Substitutions in a nanobody against a bacterial PIG-L family deacetylase

The target is a bacterial PIG-L family deacetylase: MSLTKIALKIAAPAPKIEDFERFLFIGPHPDDIEIGAGATAAKLAAAGKQVSFLICLDGRYGMENAPAGMTSEQLIGVRKEEAIASALALGVERVTFLDFCDGGFYEVGALRDAMAKAVGESGAQVIFAPDPDCASECHTDHLNVGRIAKELAFFAPFDDIMARRGAKSAPVEAIALYMTARPNRFVKTAGYLERQLAALFDCHQSQFPRGCAAGKSIELYLKLRAADFGLRTLSRSAEGFRVLGRTQMHCLPEAGL

The starting binder is a nanobody, numbered sequentially along its chain: QVQLVESGGGVVQTGDSLMLSCTVSGHISNALAMGWFRQTPRKQREFVAAIFRYRDFTIYGNSVKGRFTVSRDNAKNMVYLRMNSLKPEDTAVYFCAVMLSGTFGARSSDAYTYWGQGTQVTVSS

Structure prediction before any mutation:
């Protein structure tokens, strides 16, 4: 670790997520927020914070475990209802759907402008989004949403730039990237992991029907991740994030290490 | 053009039951949910109940949970609010509203796009 990196960690540390009041969790598809940050969302909501979800793509092609005979078009509505039920189980009472087509069938500029509008309306101080720099991530929607979210986290306070995107500004102070290989902040989630798992598996049944292999694998993975991060924070469970505050978002290479 | 018309309001006694109806005229291809709100003078609209179009998932305001039931009849384009065990504090103008598929915010009136003109419910002591 360079001397510059050490000095930055002391003089300008990444912000602590729980110090803020208004949060927007951005997911590419229904269920992605719950997988990446669901325990944190539940904890913040239980603490009386303003928590809202933005779900960018409709997830219509998540057909592998969908009920027999269901079309991709019918799945759109089912997954919205599942996402709403799941958000409510986590204590989150506002969910915005942008309704872009799952699988990258959209103009990226249109997605960016719609996301900008939602960020502006949210008034968020912290944005959660999937880490677009995760080397193993191959899904174009996760990469696009993560890249746009990083851009918007930086630009959200700039009235004129947001206005060119048709949006209000928002006082964003930090972005917290989930599904990251390089977490620098952790949220202790004891008591909230169980809520995360329940929201995911009780509500998103078109994706994780009872007893399915995919659901068992994801459940094991989330429990192992929570335990691993818990050990790093001397707790039973935690979620990890890559957090960038305003100082770290621009022209500071050591913040990216 | 979408219009919502509430009916079934009136004056009842404490402990009575009442059923409100909301008729939706016009076509709404992107509706997510139908909701009921209520308003007394000098207060903001209070969320009462909502029902979703896909699987009849329902949500209730804390003050009415267990006493009120929302339901719908898609063939008739109607939404109902059955109000049991009415109290004087339930006295209000009740509004039906439609939430389009863009933003869910069941408890927030700003998430609803189309509104009816309301029906008065008065609960006497």
């Amino acid at each position: 670790m360079s001397l510059t990196k050490i000095a930055l960690k002391i003089a300008a540390p990444a912000p602590k997520i729980e110090d803020f009041e208004r949060f927007l969790f951005i997911g590419p598809h229904p269920d992605d927020i719950e997988i990446g940050a669901g325990a944190t969302a539940a904890k913040l909501a239980a603490a009386g914070k303003q928590v809202s979800f933005l779900i960018c793509l409709d997830g219509r092609y998540g057909m592998e475990n969908a009920p027999a005979g269901m079309t991709s078009e019918q799945l759109i509505g089912v997954r919205k209802e599942e996402a709403i039920a799941s958000a409510l189980a986590l204590g989150v009472e506002r969910v915005t759907f942008l309704d872009f087509c799952d699988g990258g069938f959209y103009e990226v500029g249109a997605l960016r402008d719609a996301m900008a509008k939602a960020v502006g309306e949210s008034g968020a101080q912290v944005i959660f989004a999937p880490d677009p720099d995760c080397a193993s991530e191959c899904h174009t929607d996760h990469l696009n949403v993560g890249r746009i979210a990083k851009e918007l986290a930086f630009f959200a306070p700039f009235d004129d730039i947001m206005a060119r995107r048709g949006a209000k500004s928002a006082p964003v102070e930090a972005i917290a990237l989930y599904m990251t290989a390089r977490p620098n902040r952790f949220v202790k989630t004891a008591g909230y992991l169980e809520r995360q798992l329940a929201a995911l598996f009780d509500c998103h049944q078109s994706q994780f029907p009872r007893g399915c292999a995919a659901g068992k694998s994801i459940e094991l993975y989330l429990k192992l991740r929570a335990a691993d991060f818990g050990l790093r924070t001397l707790s039973r469970s935690a979620e990890g994030f890559r957090v960038l505050g305003r100082t770290q978002m621009h022209c500071l290479p050591e913040a990216g290490l | 053009q979408v219009q919502l018309v509430e009916s079934g309001g009136g004056v009842v006694q404490t402990g009575d039951s009442l059923m409100l109806s909301c008729t939706v005229s016009g076509h709404i291809s992107n509706a997510l949910a139908m909701g009921w709100f209520r308003q007394t003078p000098r207060k903001q609209r209070e969320f009462v109940a909502a029902i979703f179009r896909y699987r009849d998932f329902t949500i209730y305001g804390n003050s009415v949970k267990g006493r009120f039931t929302v339901s719908r009849d898609n063939a008739k384009n109607m939404v109902y609010l059955r109000m049991n065990s009415l109290k004087p504090e339930d006295t209000a103008v009740y509004f039906c509203a439609v939430m389009l598929s863009g933003t869910f915010g069941a408890r927030s009136s700003d998430a609803y796009t189309y509104w009816g003109q309301g029906t008065q419910v008065t609960v006497s002591s």

All structures and binding effects described here are computed, not measured.

Problem 1. Binder S101, in CDR3, hydrogen-bonds to target K80. How does the mutant S101A fare?

Solution. It ranks lower, so the starting design remains the incumbent, the best so far. The mutant cannot be placed reliably on the target, but alanine has no hydroxyl, and losing the bond to K80 is a plausible cause.

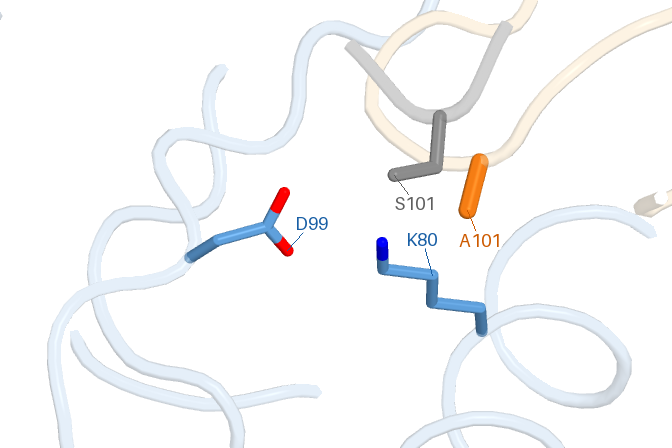
S101A beside target K80 and D99, with the old side chain gray, the new one orange and target residues blue. Only one of the repeated predictions is pictured each time, with dashes for its possible hydrogen bonds; the text counts only contacts that most of the models share.

Problem 2. Binder G102, in CDR3, makes a backbone hydrogen bond with the target strand at F97. What does G102M do?

Solution. The modelled interaction gets stronger, and this mutant becomes the incumbent. The binder shifts: M102 lies against target I84, E93 and V95 and pairs with the backbone of V95. Binder R53 gains a salt bridge to target E81, while binder R55 loses its bridge to E82. Methionine probably helps by covering nonpolar surface that glycine cannot reach.

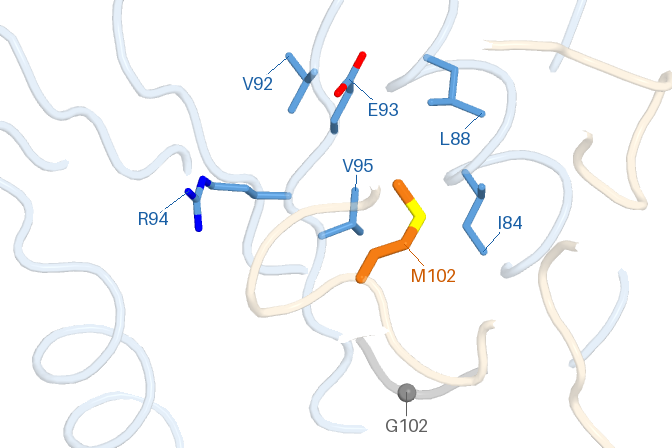
G102M near target I84, L88, E93 and V95, with the old binder superimposed on the new pose.

Problem 3. Binder G105, in CDR3, only grazes target E93 and R94. Where does G105D rank?

Solution. It ranks far lower and is dropped. D105 forms a salt bridge with R94, but binder F104 takes over from M102 at target I84 and the V95 backbone. This rearrangement, perhaps with repulsion from E93, seems to cost more than the bridge supplies.

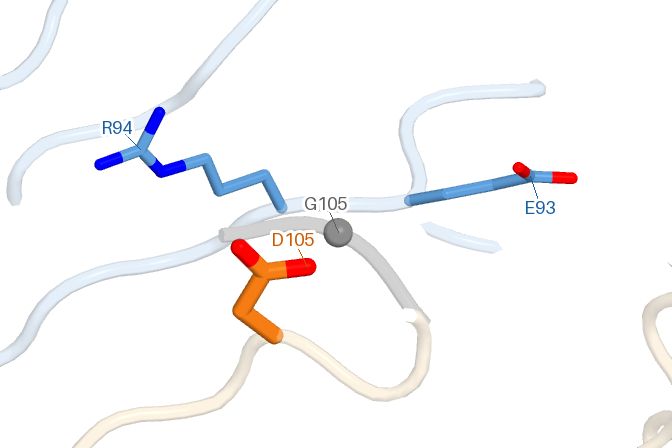
G105D beside target E93 and R94.

Problem 4. Binder A111, in CDR3, has no lasting contact with the target. What follows from A111V?

Solution. The mutant comes out far behind in the prediction, so alanine stays. V111 makes no lasting contact either, yet the binder moves, and its L32 and F52 lose target I84 and L88 respectively. Direct contacts do not explain this, though the branched side chain may alter the shape of the loop.

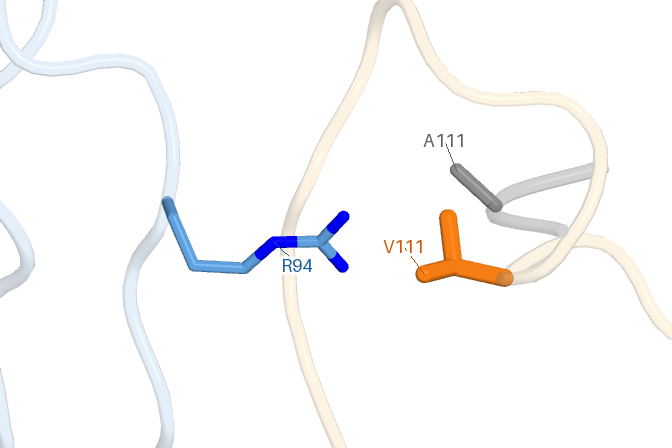
A111V shown with target R94.

Problem 5. Binder F57, in CDR2, rests on target A85, L88 and A89. Binder M102 meets I84, E93 and V95, and G105 skims E93 and R94. How do F57T, M102G and G105D fare together?

Solution. The modelled interaction gets weaker, and the incumbent stands. In a shifted pose, T57 scarcely reaches target L88, G102 pairs with F97 again, and D105 bridges to R94. Reduced nonpolar contact is a likely cost, but the effects of the substitutions cannot be separated here.

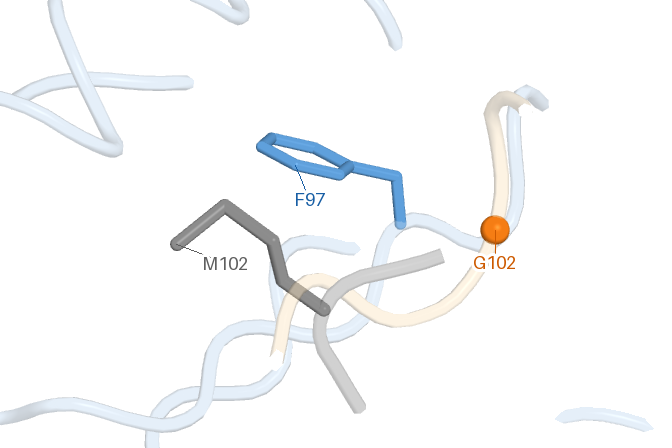
M102G beside target F97, with the old binder superimposed on the new pose.

Problem 6. Binder Y54, in CDR2, lies against E81, E82 and A85 on the target helix. What is the effect of Y54R?

Solution. It ranks higher, and Y54R joins G102M in the incumbent. R54 touches the same residues and adds a salt bridge to E81. Arginine probably suits this acidic patch because its long chain preserves the packing while its tip supplies a positive charge.

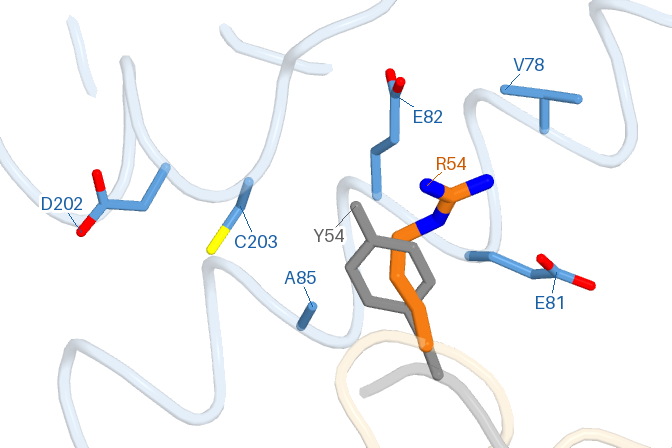
Y54R among target V78, E81, E82, A85, D202 and C203.

Problem 7. Binder F57 covers target A85, L88 and A89. How does F57I compare?

Solution. The ranking is about the same, and F57 is retained. I57 still touches A85 and L88 but not A89, and binder R54 loses contact with A85. A sizeable hydrophobic side chain appears to be enough here, with or without a ring.

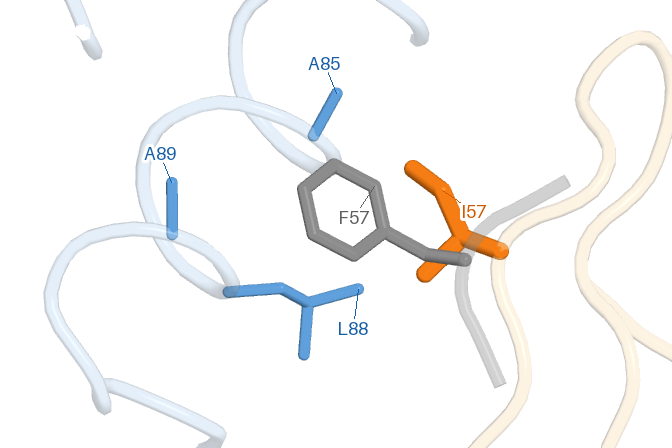
F57I beside target A85, L88 and A89.

Problem 8. Binder F52, in CDR2, sits against target I84 and L88. What happens with F52L?

Solution. This mutant comes out behind in the prediction and is set aside. L52 touches I84, A85 and L88, but binder R53 loses its salt bridge to target E81, and binder R54 leaves E82 and A85. These losses along CDR2 may outweigh new contacts made by binder R55 and I59.

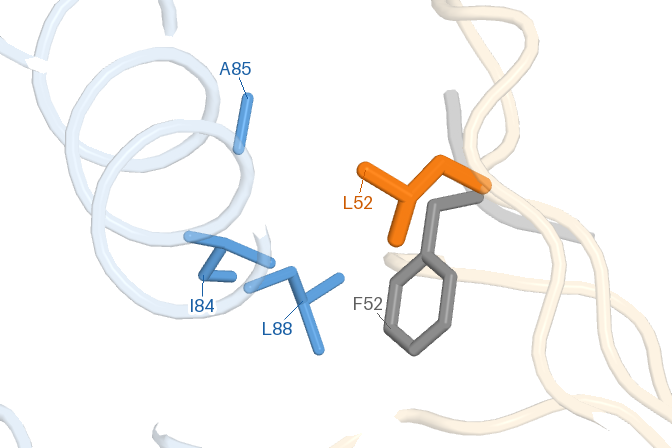
F52L beside target I84, A85 and L88.

Problem 9. Binder M102 contacts target I84, E93 and V95 and pairs with the V95 backbone. How does M102V fare?

Solution. The modelled interaction gets much weaker, so methionine stays. No dependable pose emerges from which to read new contacts. Valine is also hydrophobic, but it may be too short, or branch too near the backbone, to fit where methionine does in this pose.

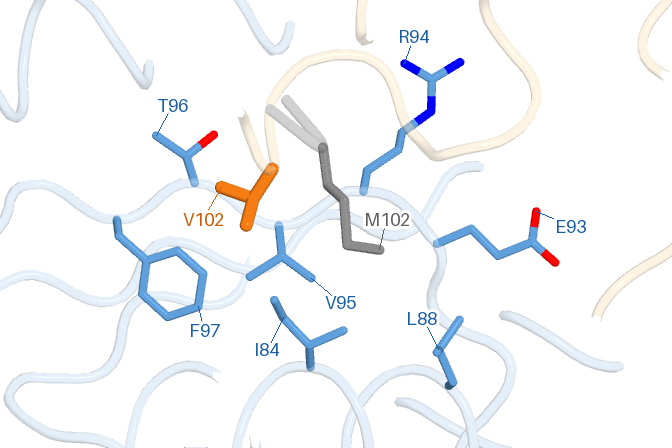
M102V overlaid on the earlier design's pose, near target I84, L88 and E93 through F97.

Problem 10. Binder I59, in CDR2, brushes target E93. In CDR3, T103 hydrogen-bonds to target T96 and the V95 backbone, and A106 pairs with the E93 backbone. What do I59K, T103R and A106T do together?

Solution. The mutant ranks far lower, and none is kept. K59 forms a salt bridge with target E93, and T106 hydrogen-bonds to the same residue. R103 keeps the V95 pairing and bridges to target E121, but the bond to T96 is gone, as is binder F104's bond to R94. A poorer fit along the strand may be responsible, though no single substitution can be blamed.

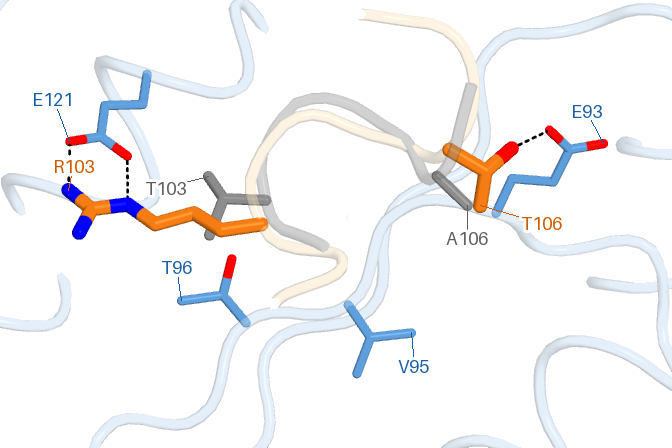
T103R and A106T with target E93, V95, T96 and E121.

Problem 11. Binder F104, in CDR3, touches target E121 and hydrogen-bonds through its backbone to R94. Where does F104G rank?

Solution. It comes out about level, and the incumbent keeps F104. G104 preserves the bond to R94, which needs no side chain. In this pose the ring's contact with E121 seems to contribute little.

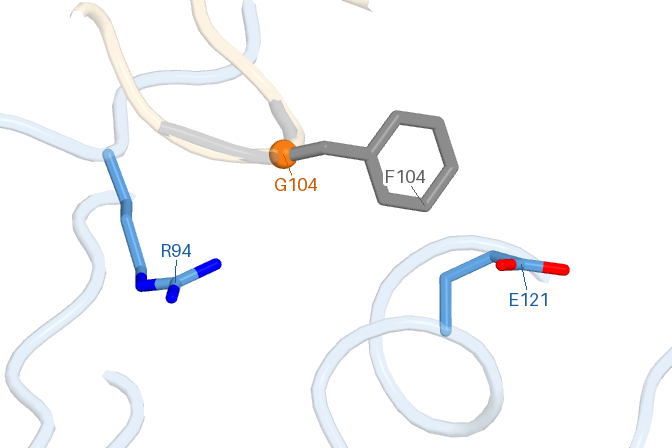
F104G beside target R94 and E121.

Problem 12. Binder I59 lightly touches target E93, binder T103 bonds to V95 and T96, and binder F104 meets R94 and E121. What results from combining I59P, T103I and F104V?

Solution. The prediction puts this mutant far behind, and it is discarded. Its placement is too uncertain for contacts to explain why. Proline could distort the backbone at 59, and isoleucine lacks the hydroxyl of T103, but neither effect is isolated.

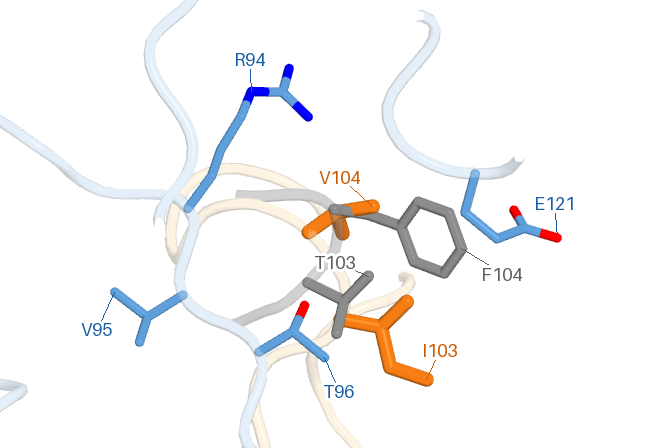
T103I and F104V overlaid on the earlier design's pose, with target R94, V95, T96 and E121.

Problem 13. Binder F52 contacts target I84 and L88, binder F57 covers A85, L88 and A89, and binder T103 bonds to V95 and T96. How does a mutant with F52Y, F57V and T103S compare?

Solution. It ranks much lower, leaving the incumbent unchanged. Y52 and V57 retain only target L88. S103 still pairs with V95 but touches T96 without a hydrogen bond, and binder F104 and A106 lose their backbone bonds to R94 and E93. Loosening the helix and strand contacts at once probably accounts for the drop.

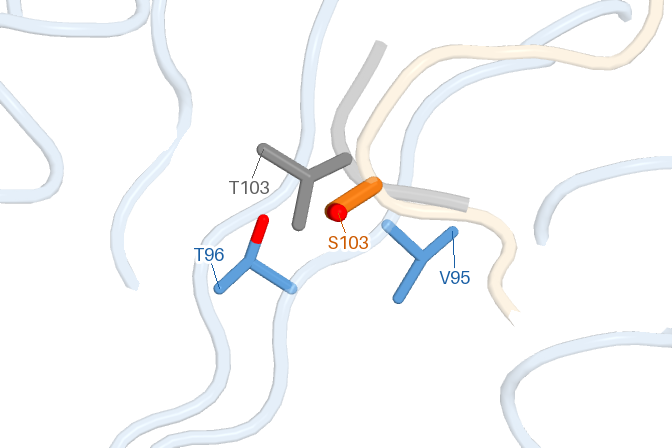
T103S beside target V95 and T96.

Problem 14. Binder F52 lies on target I84 and L88, binder R55 in CDR2 touches target D202, and binder M99 in CDR3 has no persistent contact. What do F52L, R55S and M99I do together?

Solution. The mutant comes out ahead in the prediction and becomes the incumbent. The pose shifts, with L52 against target E81 and I84, and S55 hydrogen-bonding to E81 through both backbone and side chain. I99 still has no persistent contact. Binder R53 trades its salt bridge with E81 for a backbone hydrogen bond, and binder L32 moves from target I84 to F97.

A small serine may let CDR2 close around E81, though the credit belongs to the whole set. F52L alone ranks lower, so its value seems to depend on the accompanying substitutions.

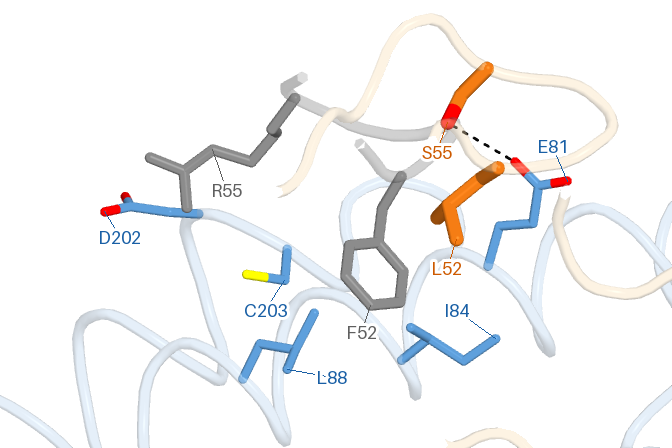
F52L and R55S with target E81, I84, L88, D202 and C203.

Problem 15. Binder M102 now contacts the target only through a backbone pairing with F97. What is the effect of M102I?

Solution. The modelled interaction is essentially unchanged, and M102 stays. I102 keeps the pairing and also touches target T96. The contrast with M102V probably reflects the pose: binder F104 now occupies the site at target I84 and V95, so less depends on the side chain at 102.

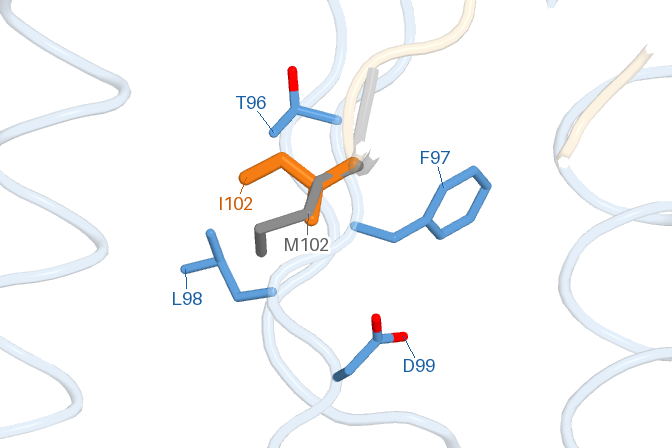
M102I beside target T96, F97, L98 and D99.

The best design overall carries F52L, Y54R, R55S, M99I and G102M, ranks far higher than the start, and has a confidently predicted interface: QVQLVESGGGVVQTGDSLMLSCTVSGHISNALAMGWFRQTPRKQREFVAAILRRSDFTIYGNSVKGRFTVSRDNAKNMVYLRMNSLKPEDTAVYFCAVILSMTFGARSSDAYTYWGQGTQVTVSS

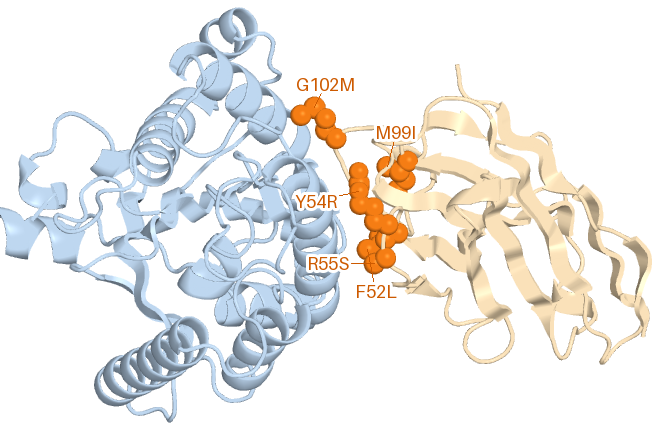
The whole final complex, with the target pale blue, the binder pale orange and side chains that differ from the start as orange spheres.

The predictions favor a binder that holds both the target helix and the strand beside it. On the helix, target E81 takes hydrogen bonds from the backbone of binder residues 53 to 55. Arginine is favored over tyrosine at 54, although its salt bridge is absent from the final pose, and serine at 55 is favored in combination with L52 and I99. Target I84, A85 and L88 call for hydrophobic side chains, supplied by binder L52, F57, I59 and F104. Isoleucine serves about equally at 57 in the pose where it is tried.

Along the strand, the favored design pairs the backbones of binder M102 and F104 with target F97 and V95. Binder T103 hydrogen-bonds to target T96, binder L32 covers F97, and binder R107 forms a salt bridge with E93. Which side chain matters at 102 or 104 appears to depend on which one faces target I84.

The predictions favor keeping binder S101, G105 and A111, and probably T103, which is replaced only in combinations, all of which fall far behind. They disfavor valine at 102 while that position faces I84, and new salt bridges that come at the expense of the existing fit along the strand.